# Side-chain requirements for a minibinder against a DUF2190 family protein

The site on this DUF2190 family protein poses a mixed chemical problem. Its β-strands and loop present hydrophobic side chains among polar groups, and a helical minibinder must cover the former without leaving the latter buried and unpaired. All structures and binding effects here are computed predictions, not laboratory measurements.

Target sequence: MATFTTTIIHESVFGNKRIVTADVVAAGSAVATGDAYAPSVLGLRGFDIVLCGNPVTLSSTGTATTAGDTGYGITYDYVNEKFVYTRDAGSAGPSTTTTANVADTKFRIMAVGY

Starting binder: MSEEEIERLAQEYGFTPAQIQIFMMALQLSPAQRKMLKEVLKKGPPDGKEDAQRFIFLLNIVEKEMEEEEENN

Folding the sequences together gives this model.
């Protein structure tokens, strides 16, 4: 089961919506159906949308490294409130969910909510 | 446009420092992600949405500049 450490970068109000940008670092192994991430982690009552950047792997010194051809993707399951890691299948087809160890992967999000 | 020029333009549009930084990060999104962001910001009650409308308007201006540069390449 993966857990997430969140660092909020910016947060502001735009009309009746709040936009929060944050960096998220994973620890542990992904669950194929996703790992929990509630809107309250960003101080929100709910997400209207969560826009995710591609995860990168941090080096042993904490600097980002670029994922290769088999890099990870991240999506958000709004029904179950979970991040779902995917792995590139290369030329074999669409990306698939993964149970890999995703520790030290970092991705940036922009969340819109209330 | 340079990042400095974009930040200056956003300041002229009345954005706070936090709003400017969020705007700069929105420019790093894919075109599809920016479209989804605009759609979400358009929804909701009509009251007090001036900041959201300015954000969308400025995004459209900068995106137009980016599209013109791509077409010229």
């Amino acid at each position: 089961m993966a857990t997430f450490t969140t660092t909020i970068i910016h947060e502001s109000v735009f009309g009746n919506k709040r936009i929060v940008t944050a960096d998220v670092v994973a620890a542990g192994s992904a669950v194929a159906t996703g790992d929990a991430y509630a809107p309250s982690v960003l101080g929100l009552r709910g997400f209207d949308i969560v826009l995710c950047g591609n995860p990168v792997t941090l080096s042993s010194t904490g600097t980002a490294t670029t994922a290769g051809d088999t890099g990870y993707g991240i999506t958000y399951d709004y029904v179950n409130e979970k991040f779902v890691y995917t792995r590139d299948a290369g030329s074999a087809g669409p990306s698939t969910t993964t149970t890999a160890n995703v520790a030290d992967t970092k991705f940036r999000i922009m969340a819109v909510g209330y | 446009m340079s990042e400095e020029e974009i930040e200056r333009l956003a300041q002229e549009y009345g954005f706070t420092p936090a709003q400017i930084q969020i705007f700069m990060m929105a420019l790093q999104l894919s075109p599809a992600q920016r479209k989804m962001l605009k759609e979400v910001l358009k929804k909701g009650p009509p009251d007090g949405k001036e900041d959201a409308q300015r954000f969308i308007f400025l995004l459209n201006i900068v995106e137009k500049e980016m599209e013109e540069e791509e077409e010229n390449n």

Each trial makes two replacements in the binder and is compared with the baseline, the best design up to that point.

## Helix 2 and its neighbours across the strands

Trial 1 is Q19F + Q33I. Binder Gln19 hydrogen-bonds to the backbone of target Val13 and rests on Phe14, while Gln33 bonds to the target's Cys52 backbone and rests on Leu51. With both replacements in place, the binder is predicted to underperform the baseline badly. No reliable pose emerges, perhaps because neither new side chain can form hydrogen bonds.

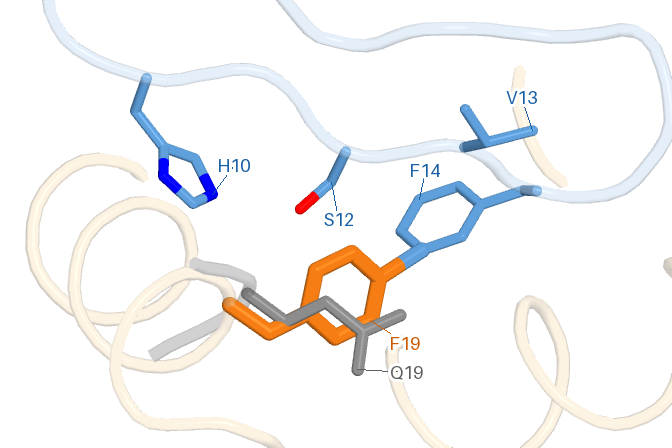
Q19F near target His10, Ser12, Val13 and Phe14, with the old side chain gray, the new one orange and target residues blue. The close-ups each come from a single predicted structure, whose polar contacts are dashed; the text counts only contacts that most of the models share.

Trial 2, L29M + F55E, alters binder Leu29, which meets target Leu51, and Phe55, which meets target Phe14. Predicted affinity falls far below the baseline. The binding mode becomes uncertain; exchanging an aromatic contact for a carboxylate is a plausible cause.

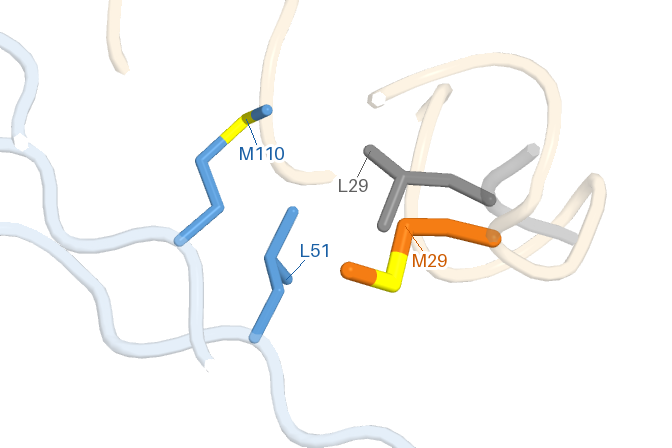
L29M near target Leu51 and Met110.

In trial 3, A26L + P45R, the original alanine lies against target Met110 and the proline against Asn16. The computed outcome is a large loss of binding. The complex cannot be modelled with confidence, though leucine may crowd the interface and losing proline may loosen the loop.

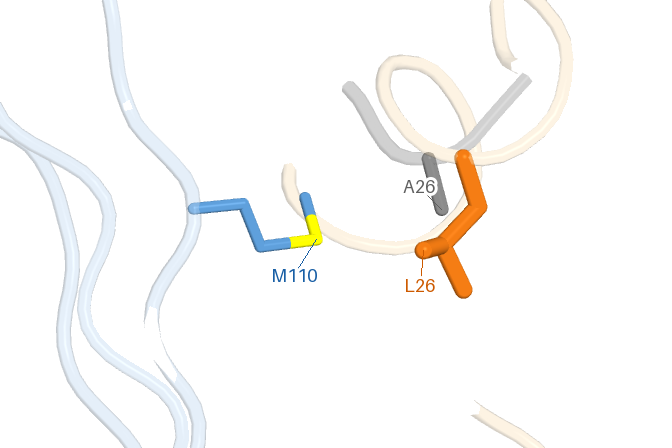
A26L beside target Met110.

Trial 4 is T16I + M25D. Binder Thr16 grazes target Ser12, and Met25 lies across target Ile9, Thr21 and Arg108. With this pair included, the binder is expected to outbind the baseline, and both replacements are carried forward. Ile16 makes no lasting contact, whereas Asp25 sits against target His10 and Thr21 and hydrogen-bonds to both. A short carboxylate probably suits these polar partners, although its effect is not isolated.

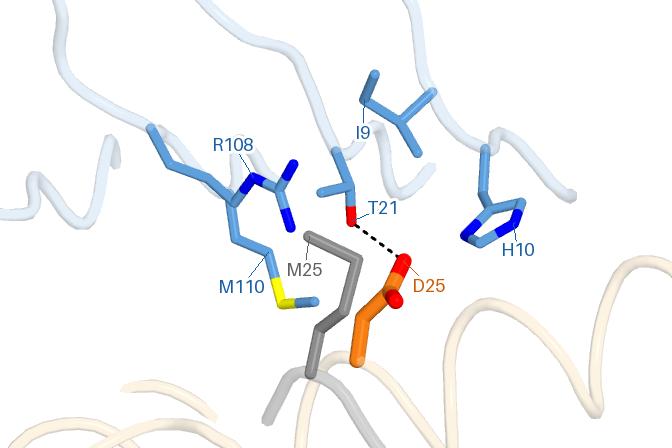
M25D among target Ile9, His10, Thr21, Arg108 and Met110.

Trial 5, Q19E + D25S, changes the binder residues that bond to the target's Val13 backbone and to His10 and Thr21. So modified, the binder is predicted to fall well short of the baseline. Its placement is unreliable. Glutamate lacks glutamine's amide donor, and serine may be too short to serve both of aspartate's partners.

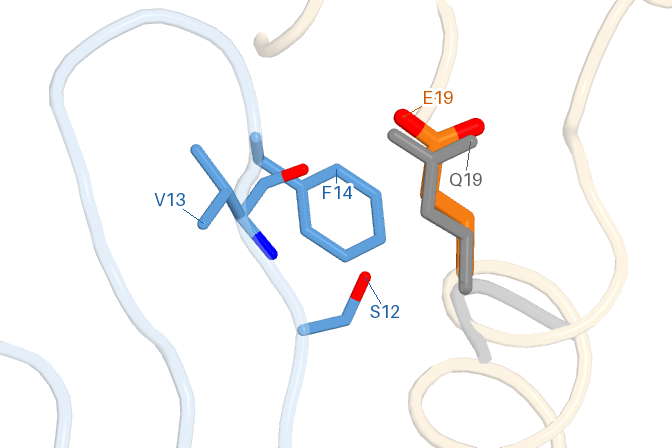
Q19E near target Ser12, Val13 and Phe14.

## The target's turn from Phe14 to Lys17

Trial 6, F15L + G44Q, replaces two binder loop residues that have no steady contact with the target. Predicted affinity increases, and this variant becomes the baseline. Leu15 stays out of contact, but Gln44 hydrogen-bonds to the backbone of target Phe14, Asn16 and Lys17 and lies against Gly15 and Lys17. Binder Pro45 leaves target Asn16. An amide both donates and accepts hydrogen bonds, so Gln44 is the likelier contributor at this turn.

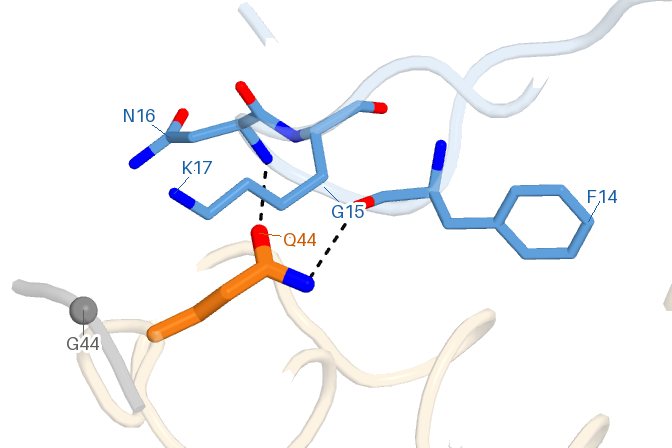
G44Q beside target Phe14, Gly15, Asn16 and Lys17.

In trial 7, L41Q + G48A, the leucine initially rests on target Lys17 and Ile19, and the glycine brushes Gly15. The modelled outcome is a steep loss of binding. Gln41 only skims target Phe14, Ile19 and Val112, Ala48 skims Gly15 and Asn16, and binder Gln44 loses its contact with Gly15. A polar group probably fits this hydrophobic patch poorly, and alanine may also constrain the loop.

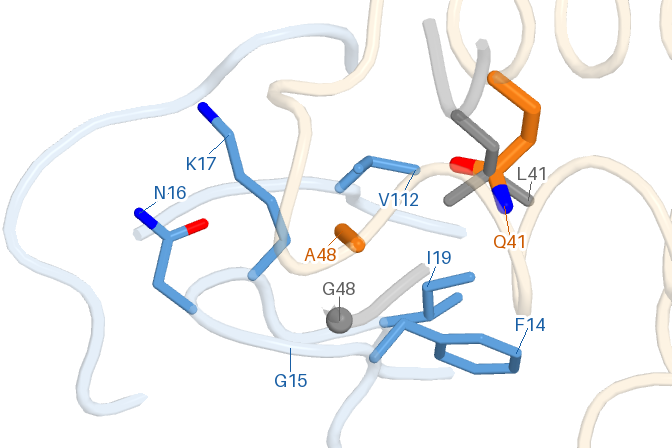
L41Q + G48A near target Phe14 through Lys17, Ile19 and Val112.

Trial 8 is A18Q + D51E. Binder Ala18 lightly touches target Glu11 and Ser12; Asp51 lies against target Phe14 and bonds to the Gly15 backbone. Carrying this pair, the binder is expected to trail the baseline. Gln18 remains peripheral, and Glu51 keeps the hydrogen bond but loses the Phe14 contact. Binder Gln44 slips off Gly15 as Pro45 returns to Asn16, suggesting that the longer acid shifts the fit around the turn.

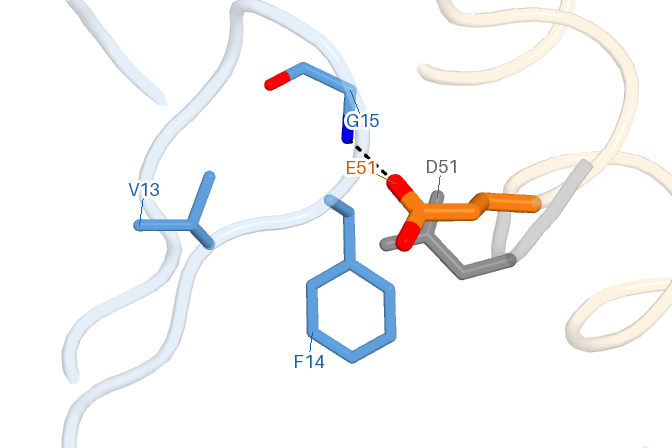
D51E near target Val13, Phe14 and Gly15.

Trial 9, D25L + Q44S, replaces the aspartate bonded to target His10 and Thr21 and the glutamine bonded to the turn. With these in place, predicted binding is much weaker than the baseline's. Leu25 covers the same pair without hydrogen bonds, and Ser44 scarcely reaches target Lys17. Binder Ile22, Leu37 and Asp51 also lose their links to Phe14, Met110 and Gly15, respectively. Covering the site seems a poor substitute for pairing its polar groups.

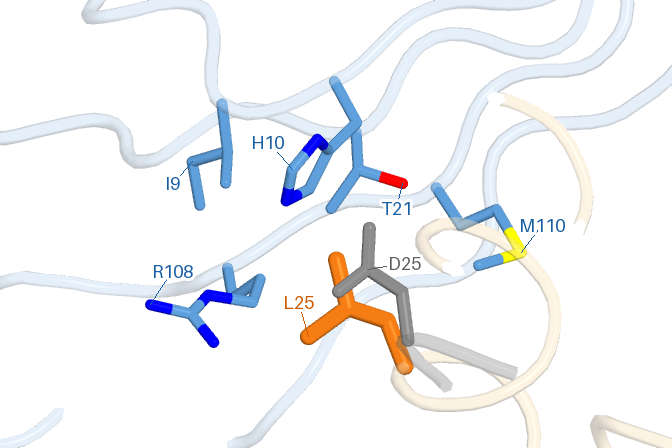
D25L among target Ile9, His10, Thr21, Arg108 and Met110.

Trial 10, L29V + D51L, alters the binder leucine that meets target Leu51 and the aspartate that meets Phe14 and Gly15. Computed affinity drops sharply relative to the baseline. No dependable pose results. Valine has less reach than leucine, and leucine cannot supply aspartate's hydrogen bond; either could matter.

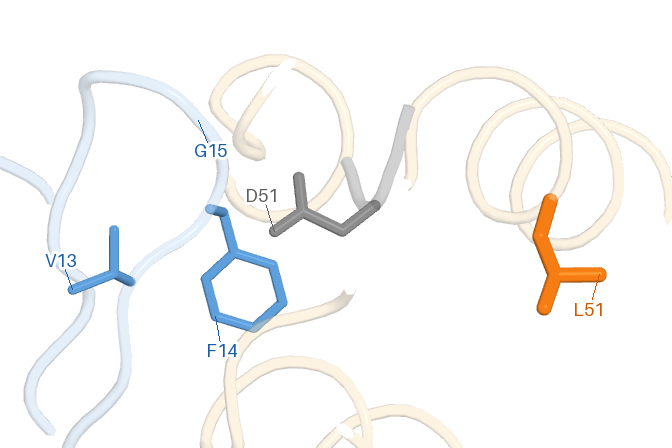
D51L laid onto the earlier design's pose, near target Val13, Phe14 and Gly15.

Trial 11, D25P + Q44E, returns to the binder's partners for target His10 and Thr21 and for the turn. The predicted outcome is a major loss of binding. Pro25 grazes target His10, Thr21 and Met110, and Glu44 rests on Lys17 without the backbone bonds. Binder Ile22 trades Phe14 for Ser12, Pro45 regains Asn16, and Asp51 loses its bond to Gly15. Proline may distort helix 2, while glutamate cannot donate to backbone carbonyls.

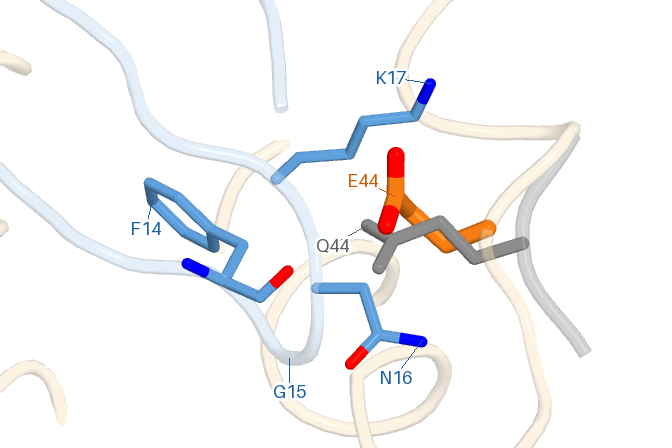
Q44E beside target Phe14, Gly15, Asn16 and Lys17.

## The rim and the surroundings of target Phe14

Trial 12 is A18K + K49A. Binder Ala18 brushes target Glu11 and Ser12, and Lys49 has no persistent target contact. With this pair included, the binder is predicted to outbind the baseline, and both replacements are kept. Lys18 touches the same residues just as lightly, and Ala49 grazes target Gly15. A positive charge near Glu11 might help, but the contacts do not explain the gain.

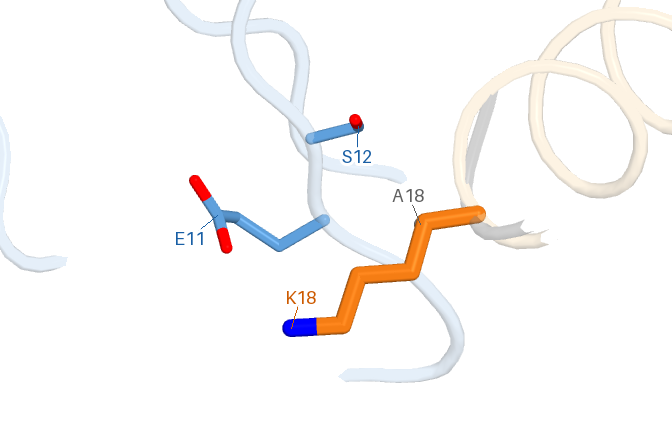
A18K near target Glu11 and Ser12.

In trial 13, Q21S + D51M, the glutamine starts against target His10, and the aspartate against Phe14, bonded to Gly15. With both replaced, the binder is expected to perform far below the baseline. Ser21 still meets His10, but Met51 forms no hydrogen bond and only skims Phe14, while binder Gln44 loses its bond to Lys17. Together with the glutamate and leucine variants, this suggests that binder position 51 needs both short reach and polarity.

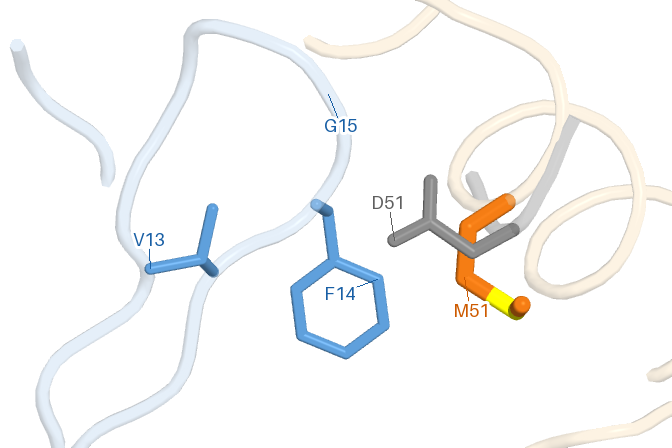
D51M near target Val13, Phe14 and Gly15.

Trial 14, Q19Y + A52S, changes two binder residues that lie against target Phe14, the glutamine also bonding to the Val13 backbone. Predicted affinity decreases greatly from the baseline. Tyr19 retains both interactions, but Ser52 hardly meets Phe14, and binder Ile22 leaves it. Gln44 loses its Gly15 contact and Asn16 bond, as Pro45 regains Asn16. Added bulk or polarity may disturb the fit around Phe14 even when the bond to Val13 survives.

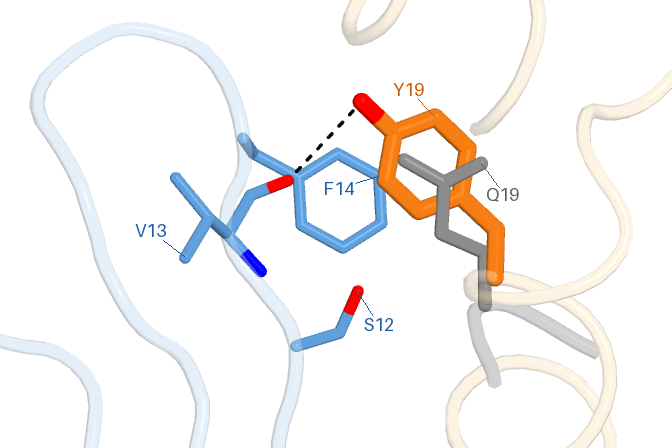
Q19Y near target Ser12, Val13 and Phe14.

## The hydrophobic face around target Met110

Trial 15 is L37Q + V40M. Binder Leu37 contacts target Met110, and Val40 sits against Asp48, Ile49 and Val112. The computed outcome is a severe loss of binding. No convincing pose is found; glutamine may be too polar here, or methionine too long.

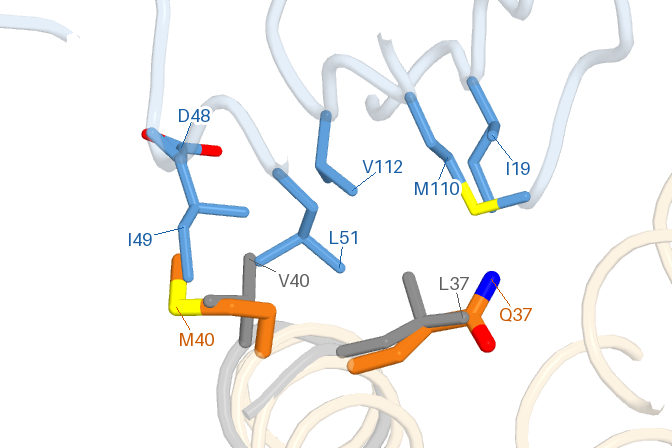
L37Q + V40M near target Ile19, Asp48, Ile49, Leu51, Met110 and Val112.

Trial 16, A26I + A49G, replaces alanines that lightly touch target Met110 and Gly15, respectively. With this pair, the binder is expected to lag far behind the baseline. Gly49 still grazes Gly15, and Ile26 now presses against Met110. Binder Leu37 gains target Val112, and Gln44 and Pro45 gain interactions with Asn16. However, binder Leu29 and Met36 leave target Leu51, and Gln33 loses its bond to Cys52. As may have happened with leucine, bulk at position 26 seems to wedge this edge open.

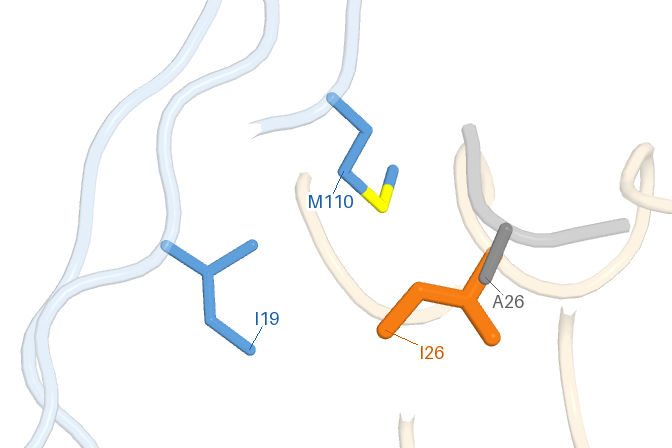
A26I near target Ile19 and Met110.

## What the target favors

The best design, from trial 12, carries F15L + T16I + A18K + M25D + G44Q + K49A. It is predicted to bind far better than the start, with a confidently modelled interface.

Final binder: MSEEEIERLAQEYGLIPKQIQIFMDALQLSPAQRKMLKEVLKKQPPDGAEDAQRFIFLLNIVEKEMEEEEENN

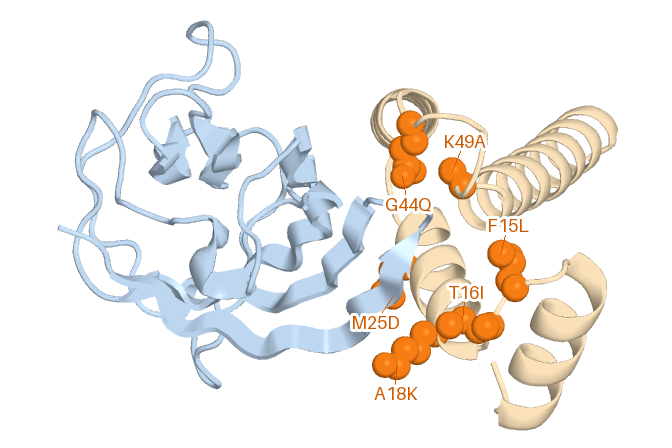
The final complex, with the target pale blue, the binder pale orange and side chains that differ from the start as orange spheres.

Because replacements come in pairs, single-position preferences remain inferences. The predictions favor polar side chains of matched length: binder Asp25 for target His10 and Thr21, Gln44 and Asp51 for the turn's backbone, and Gln19 and Gln33 for the backbones of Val13 and Cys52.

Between these anchors they favor close hydrophobic contact. Binder Ile22, Ala52 and Phe55 surround target Phe14, Leu29 and Met36 cover target Leu51, and Leu37, Val40 and Leu41 meet target Met110, Val112 and Ile19. The predictions argue against enlarging binder Ala26, making these hydrophobic positions polar, or changing an anchor's length or hydrogen-bonding character.